# A helical minibinder against a HIRAN domain-containing protein

The starting design was a three-helix minibinder of 64 residues, set against a HIRAN domain-containing protein from Eubacteriales.

Target sequence: MSKLIQEAPQSLRGRMYQRDASKAKERRILVLKTGIAGLQFHIESEEEQAALDAITPGTELMLFREPENEHDEWAVAVHLTEDDKLGFISRFKNETIARLMDAGKKFIGVVDDPQTDATAKKIVEKELRKNRNAPTENMALPFSVYLIEEA

Starting binder: MTAKEYFYVLAAYFMGLNPEKEDKLFKKFKEIMKIMDENPNLSDEEIKKLADELIDMYIELLNQ

All structures and outcomes described here were computed, and none was measured.

The binder's first helix laid Tyr8, Val9 and Ala12 across a largely nonpolar patch formed by target Val31, Thr96 and Leu100, while binder Tyr13 made a backbone-to-backbone hydrogen bond with target Val31. The second helix rested against target Phe92, Glu95, Thr96 and Arg99, and both helices added salt bridges. Each new design was made from, and compared with, the best one so far, called the template.

## Phenylalanine 29 to tyrosine

Binder Phe29, in the second helix, lay against target Glu95 and Thr96. With tyrosine there, the design scored above the start and became the template. The ring stayed on target Thr96, and the residue gained a hydrogen bond to the backbone of target Phe92. The added hydroxyl may have helped, although the binder also shifted, changing other contacts and forming a hydrogen bond from its Tyr8 to target Arg99.

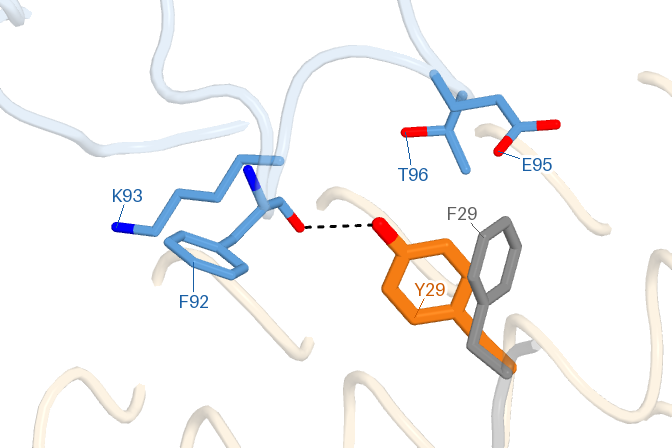
Phenylalanine 29 (gray) to tyrosine (orange), with target Phe92, Lys93, Glu95 and Thr96 in blue. In every panel, a dashed line is a polar contact in that particular model; the description keeps to bonds found in a majority of the models.

## Aspartate 37 to glutamate and methionine 57 to phenylalanine

Binder Asp37 formed a salt bridge with target Arg99, whereas Met57, in the third helix, had no lasting contact with the target. Predicted affinity rose sharply, and both substitutions joined Tyr29 in the template.

Glu37 kept the salt bridge, and Phe57 remained outside the interface. Binder Glu5, Ala12 and Pro19 gained contacts with target Ala103, Leu32 and Thr119, respectively. Both recently acquired hydrogen bonds disappeared, and binder Tyr29 bonded to target Glu95 instead. A longer acidic side chain or altered packing between helices may have seated the binder better, but neither substitution was tested alone.

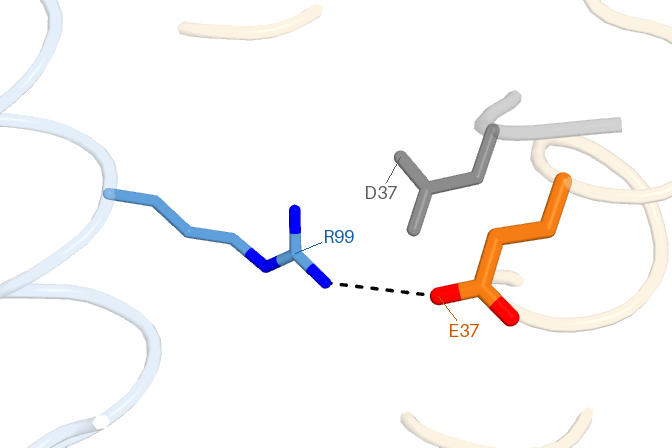
Aspartate 37 to glutamate, beside target Arg99.

## Alanine 12 to methionine

Binder Ala12, in the first helix, sat against target Val31 and Leu32. Methionine was predicted to destabilize the complex severely, and the binder could no longer be placed reliably. Since methionine is also nonpolar, its length was the likely problem.

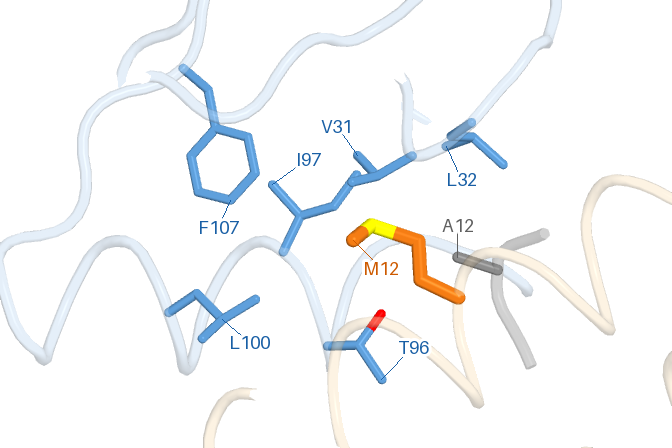
Alanine 12 to methionine, among target residues including Val31, Leu32, Thr96 and Ile97.

## Tyrosine 29 to phenylalanine and isoleucine 55 to tyrosine

Binder Tyr29 touched target Glu95 and Thr96 and hydrogen-bonded to the former, while Ile55, in the third helix, had no regular target partner. The design scored about level with the template, which was retained. Phe29 kept the packing without the hydrogen bond, and Tyr55 only grazed target Pro9. Unless the substitutions offset each other, the hydroxyl at position 29 mattered little in this background.

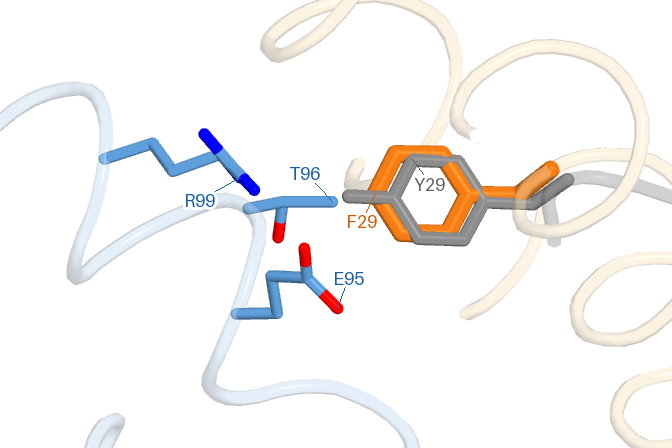
Tyrosine 29 to phenylalanine, with target Glu95, Thr96 and Arg99.

## Alanine 12 to glutamate and tyrosine 29 to phenylalanine

In the template, binder Ala12 met target Val31 and Leu32, and binder Tyr29 met target Glu95 and Thr96. With both replaced, the modelled interaction became much weaker, and no dependable arrangement emerged. Phe29 had been tolerated in the preceding design, so suspicion fell on glutamate, which brought bulk and charge to a nonpolar site.

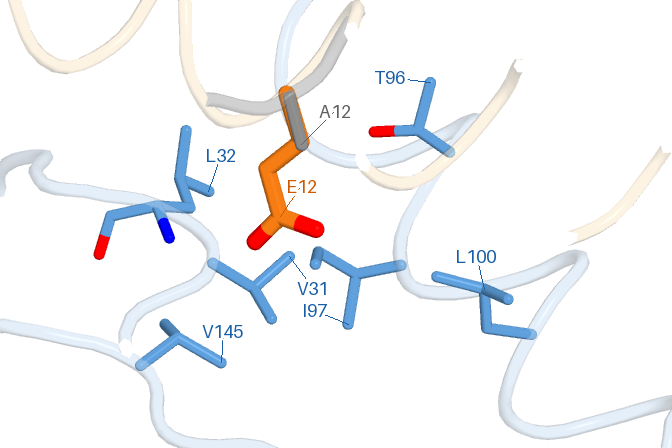
Alanine 12 to glutamate, overlaid on the template's pose near target Val31, Leu32 and Leu100.

## Tyrosine 6 to phenylalanine

Binder Tyr6 belonged to the first helix but made no persistent target contact. Removing its hydroxyl lowered predicted affinity steeply. Phe6 likewise stayed off the target, yet binder Glu5 lost target Ala103, and binder Pro19 lost target Thr119 and Ile123. The hydroxyl may have influenced the binder's seating indirectly, as no contact at position 6 explained the result.

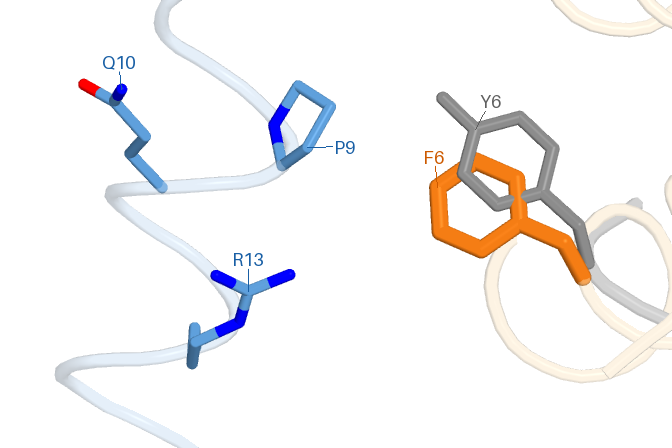
Tyrosine 6 to phenylalanine, with target Pro9, Gln10 and Arg13.

## Leucine 10 to phenylalanine

Binder Leu10, one helical turn farther along, also lacked a steady target partner. The phenylalanine design scored far below the template. The ring found no partner either, while binder Val9 and Ala12 lost target Val31 and Leu32, respectively, and binder Glu37 came near the like-charged target Glu95. The larger side chain possibly disturbed the helical bundle and thereby its fit.

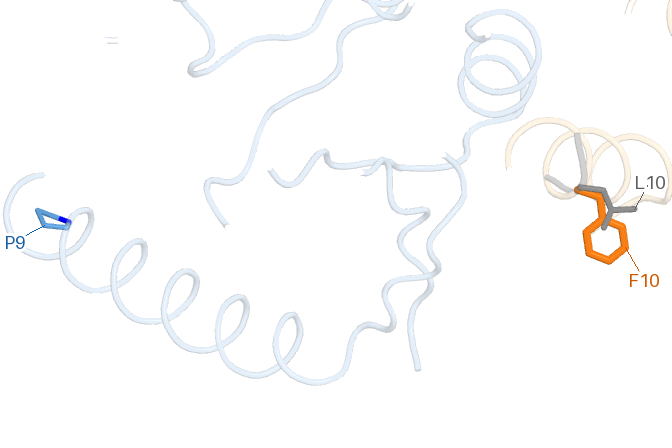
Leucine 10 to phenylalanine, with target Pro9.

## Tyrosine 6 to leucine and methionine 33 to leucine

Binder Met33 leaned on target Arg99, while binder Tyr6 lay outside the regular contacts. Together, the two leucines were expected to hurt greatly, and the binder's position became uncertain. Branched leucine may follow an arginine side chain less readily than flexible methionine, but losing Tyr6 could have been enough by itself.

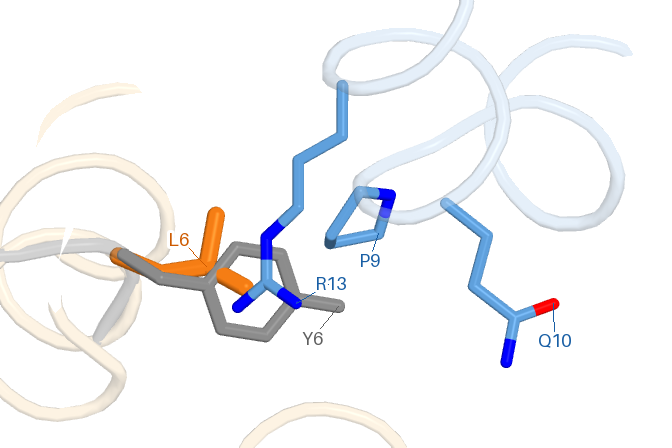
Tyrosine 6 to leucine, superposed on the template's pose with target Pro9, Gln10 and Arg13.

## Tyrosine 13 to methionine

Binder Tyr13 covered target Leu30 and Val31 and shared a backbone hydrogen bond with the latter. Predicted affinity fell a long way with methionine. Met13 kept only the packing against target Val31, and binder Val9 and Ala12 lost their contacts with that strand. New interactions, including a backbone hydrogen bond between binder Gly16 and target Lys33, did not compensate. The tyrosine side chain probably helped align the helix along the strand.

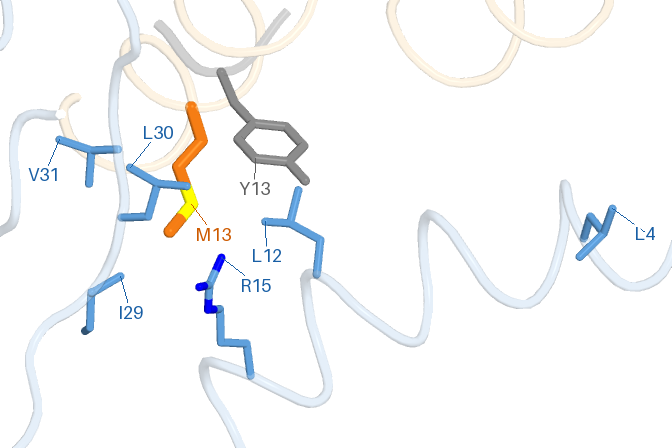
Tyrosine 13 to methionine, with target residues including Leu4, Leu30 and Val31.

## Alanine 12 to isoleucine and tyrosine 13 to phenylalanine

These binder neighbours together spanned target Leu30, Val31 and Leu32. The double substitution was predicted to destabilize the complex markedly and left no trustworthy binding geometry. Phenylalanine preserved the ring, so crowding by branched isoleucine seemed the likelier cause, though the missing hydroxyl could also have mattered.

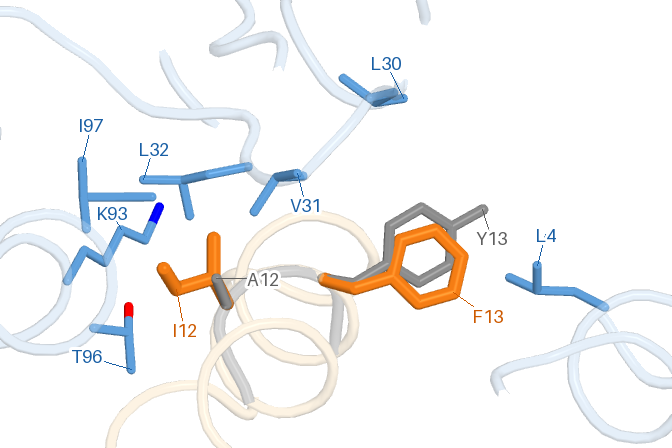
Alanine 12 to isoleucine and tyrosine 13 to phenylalanine, overlaid on the template's pose near target Leu30, Val31 and Leu32.

## Alanine 12 to glutamate

Binder Ala12, against target Val31 and Leu32, was now changed to glutamate with binder Tyr29 left intact. The design scored far below the template and had no well-defined placement. Glutamate alone therefore sufficed for a large predicted loss, plausibly because a carboxylate would have to shed water to enter a cramped, nonpolar space.

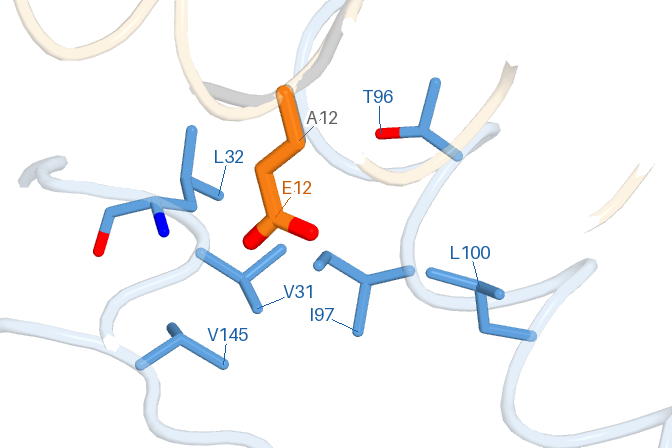
Alanine 12 to glutamate, superposed on the template's pose among target Val31, Leu32, Ile97 and Val145.

## Isoleucine 59 to valine

Binder Ile59, in the third helix, had no sustained contact with the target. Shortening it by one carbon left predicted affinity essentially unchanged, and the template kept isoleucine. Val59 also stayed clear of the target, consistent with a mild change away from the interface.

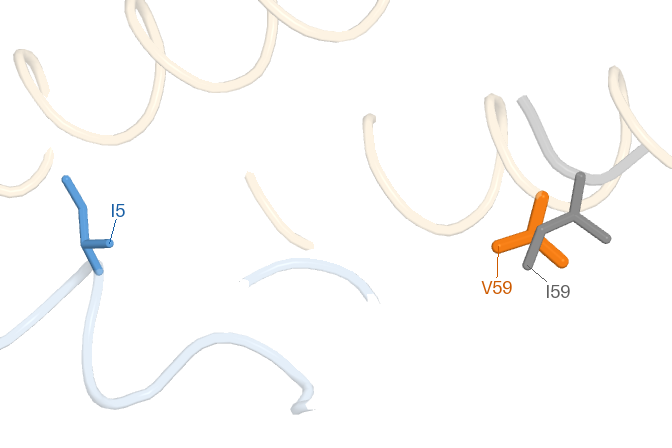
Isoleucine 59 to valine, with target Ile5.

## Leucine 10 to lysine and alanine 12 to tryptophan

Of these two binder residues, only Ala12 consistently touched the target, at Val31 and Leu32. The modelled interaction weakened drastically, with no reliable docking. Tryptophan probably exceeded the space available, and a charged lysine may also have disrupted the binder's own packing.

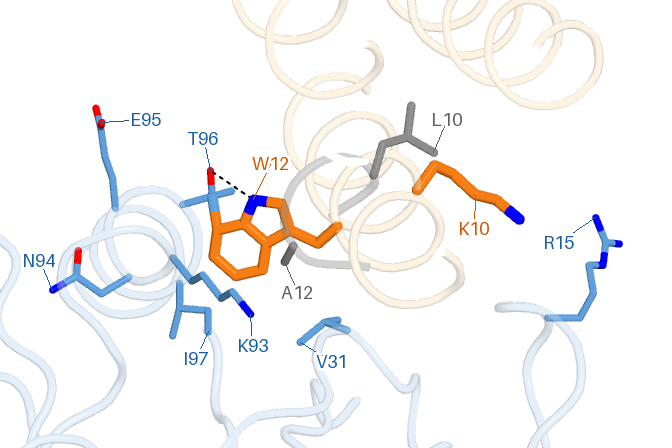
Leucine 10 to lysine and alanine 12 to tryptophan, with target residues including Arg15, Val31 and Thr96.

## Glycine 16 to arginine

Binder Gly16, late in the first helix, lightly brushed target Leu32, Lys33, Lys93, Thr119 and Ile123. Arginine was expected to hurt badly, and the model could not settle on an orientation. Having no side chain likely let glycine approach closely, whereas arginine added bulk and positive charge near two target lysines.

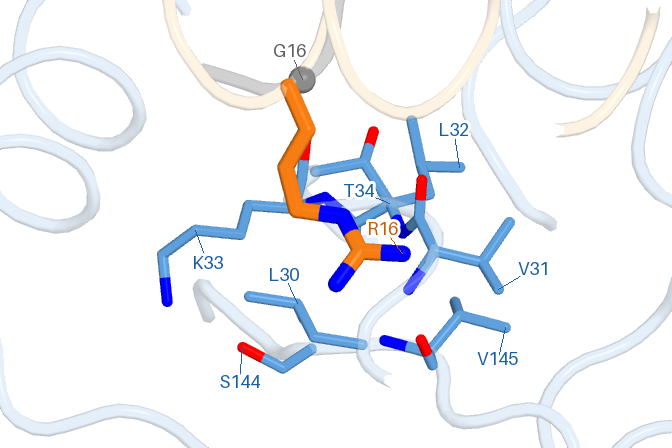
Glycine 16 to arginine, overlaid on the template's pose near target Leu32, Lys33 and Thr34.

## Methionine 15 to glycine and methionine 33 to glutamate

Binder Met15 made glancing contact with target Phe92 and Lys93, and binder Met33 rested on target Arg99. Predicted affinity dropped heavily, and the complex was poorly defined. Glycine may have loosened the first helix, or glutamate may have sacrificed nonpolar packing despite its charge complementing arginine. The two effects could not be separated.

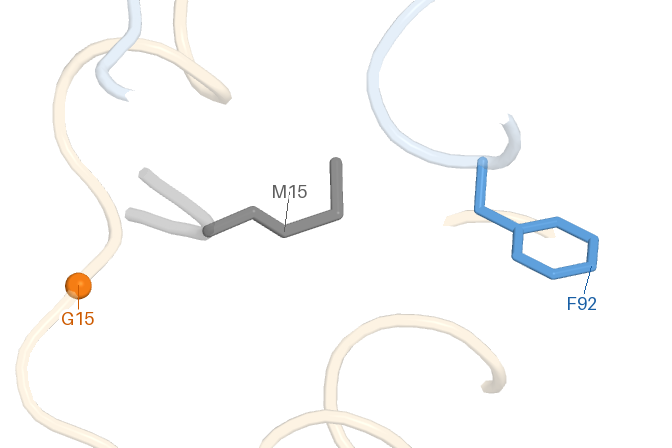
Methionine 15 to glycine, superposed on the template's pose beside target Phe92.

## Glycine 16 to glutamate and glutamate 22 to tyrosine

Binder Gly16 skimmed the surface around target Lys33 and Lys93, while binder Glu22 formed salt bridges with target Lys93 and Lys126. This design scored far below the template and yielded no convincing pose. Tyrosine could not replace those ion pairs. With either charge at position 16 now associated with a loss, crowding there was also plausible.

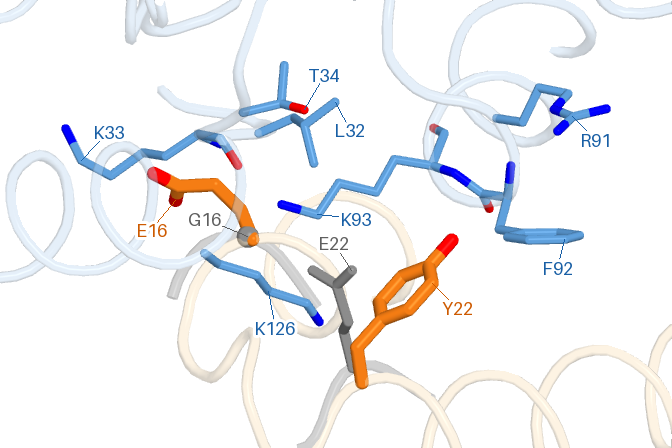
Glycine 16 to glutamate and glutamate 22 to tyrosine, overlaid on the template's pose near target Lys33, Lys93 and Lys126.

## Proline 19 to methionine

Binder Pro19, in the loop after the first helix, nestled against target Thr119 and Ile123, and its backbone hydrogen-bonded to target Lys126. Methionine made the modelled interaction far weaker. Met19 held no lasting target contact, and binder Glu22 lost its salt bridge to target Lys93. Proline's rigid ring probably both shaped the loop and supplied a compact packing surface.

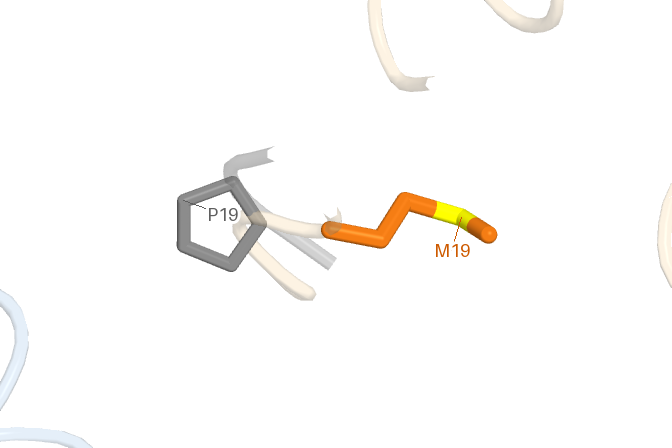
Proline 19 to methionine, with the template laid onto the new pose and no target residue near enough to draw.

## The resulting design

The best design overall combined phenylalanine 29 to tyrosine, aspartate 37 to glutamate and methionine 57 to phenylalanine. It scored far above the start, and its interface was predicted with confidence.

Final binder: MTAKEYFYVLAAYFMGLNPEKEDKLFKKYKEIMKIMEENPNLSDEEIKKLADELIDFYIELLNQ

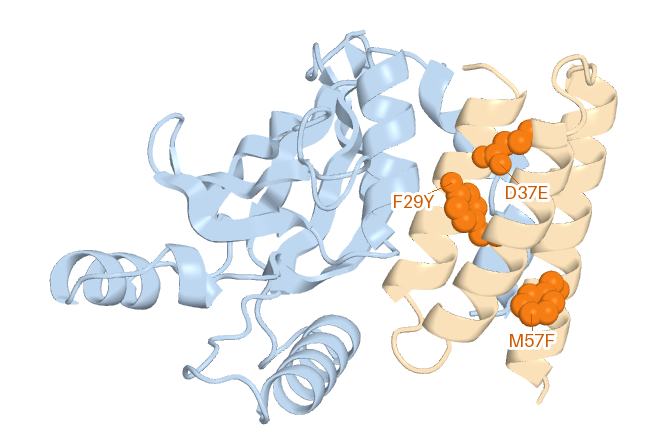
The final complex, with the target pale blue, the binder pale orange and the side chains that differ from the start as orange spheres.

## What the target wanted from a binder

The predictions favored a first helix fitted closely against the target strand from Leu30 to Lys33. On the binder, this meant small Ala12, Gly16 with no side chain, and aromatic Tyr13, with Tyr8 and Val9 covering target Leu100. In the loop, they favored rigid Pro19 against target Thr119 and Ile123.

The preferred second helix offered aromatic rings at positions 26 and 29 and methionine at 33. Complementary charges completed the modelled interface: binder Glu5 with target Lys105, binder Glu20 with target Lys122, binder Glu22 with target Lys93 and Lys126, binder Lys30 with target Glu95, and binder Glu37 with target Arg99. The predicted gain from Glu37 was seen only together with Phe57.

The predictions argued against enlarging binder position 12 or 16, and against exchanging Tyr13 or Pro19 for flexible methionine. They also favored keeping binder Tyr6 and Leu10, although neither steadily touched the target, while the third helix appeared more tolerant of substitution.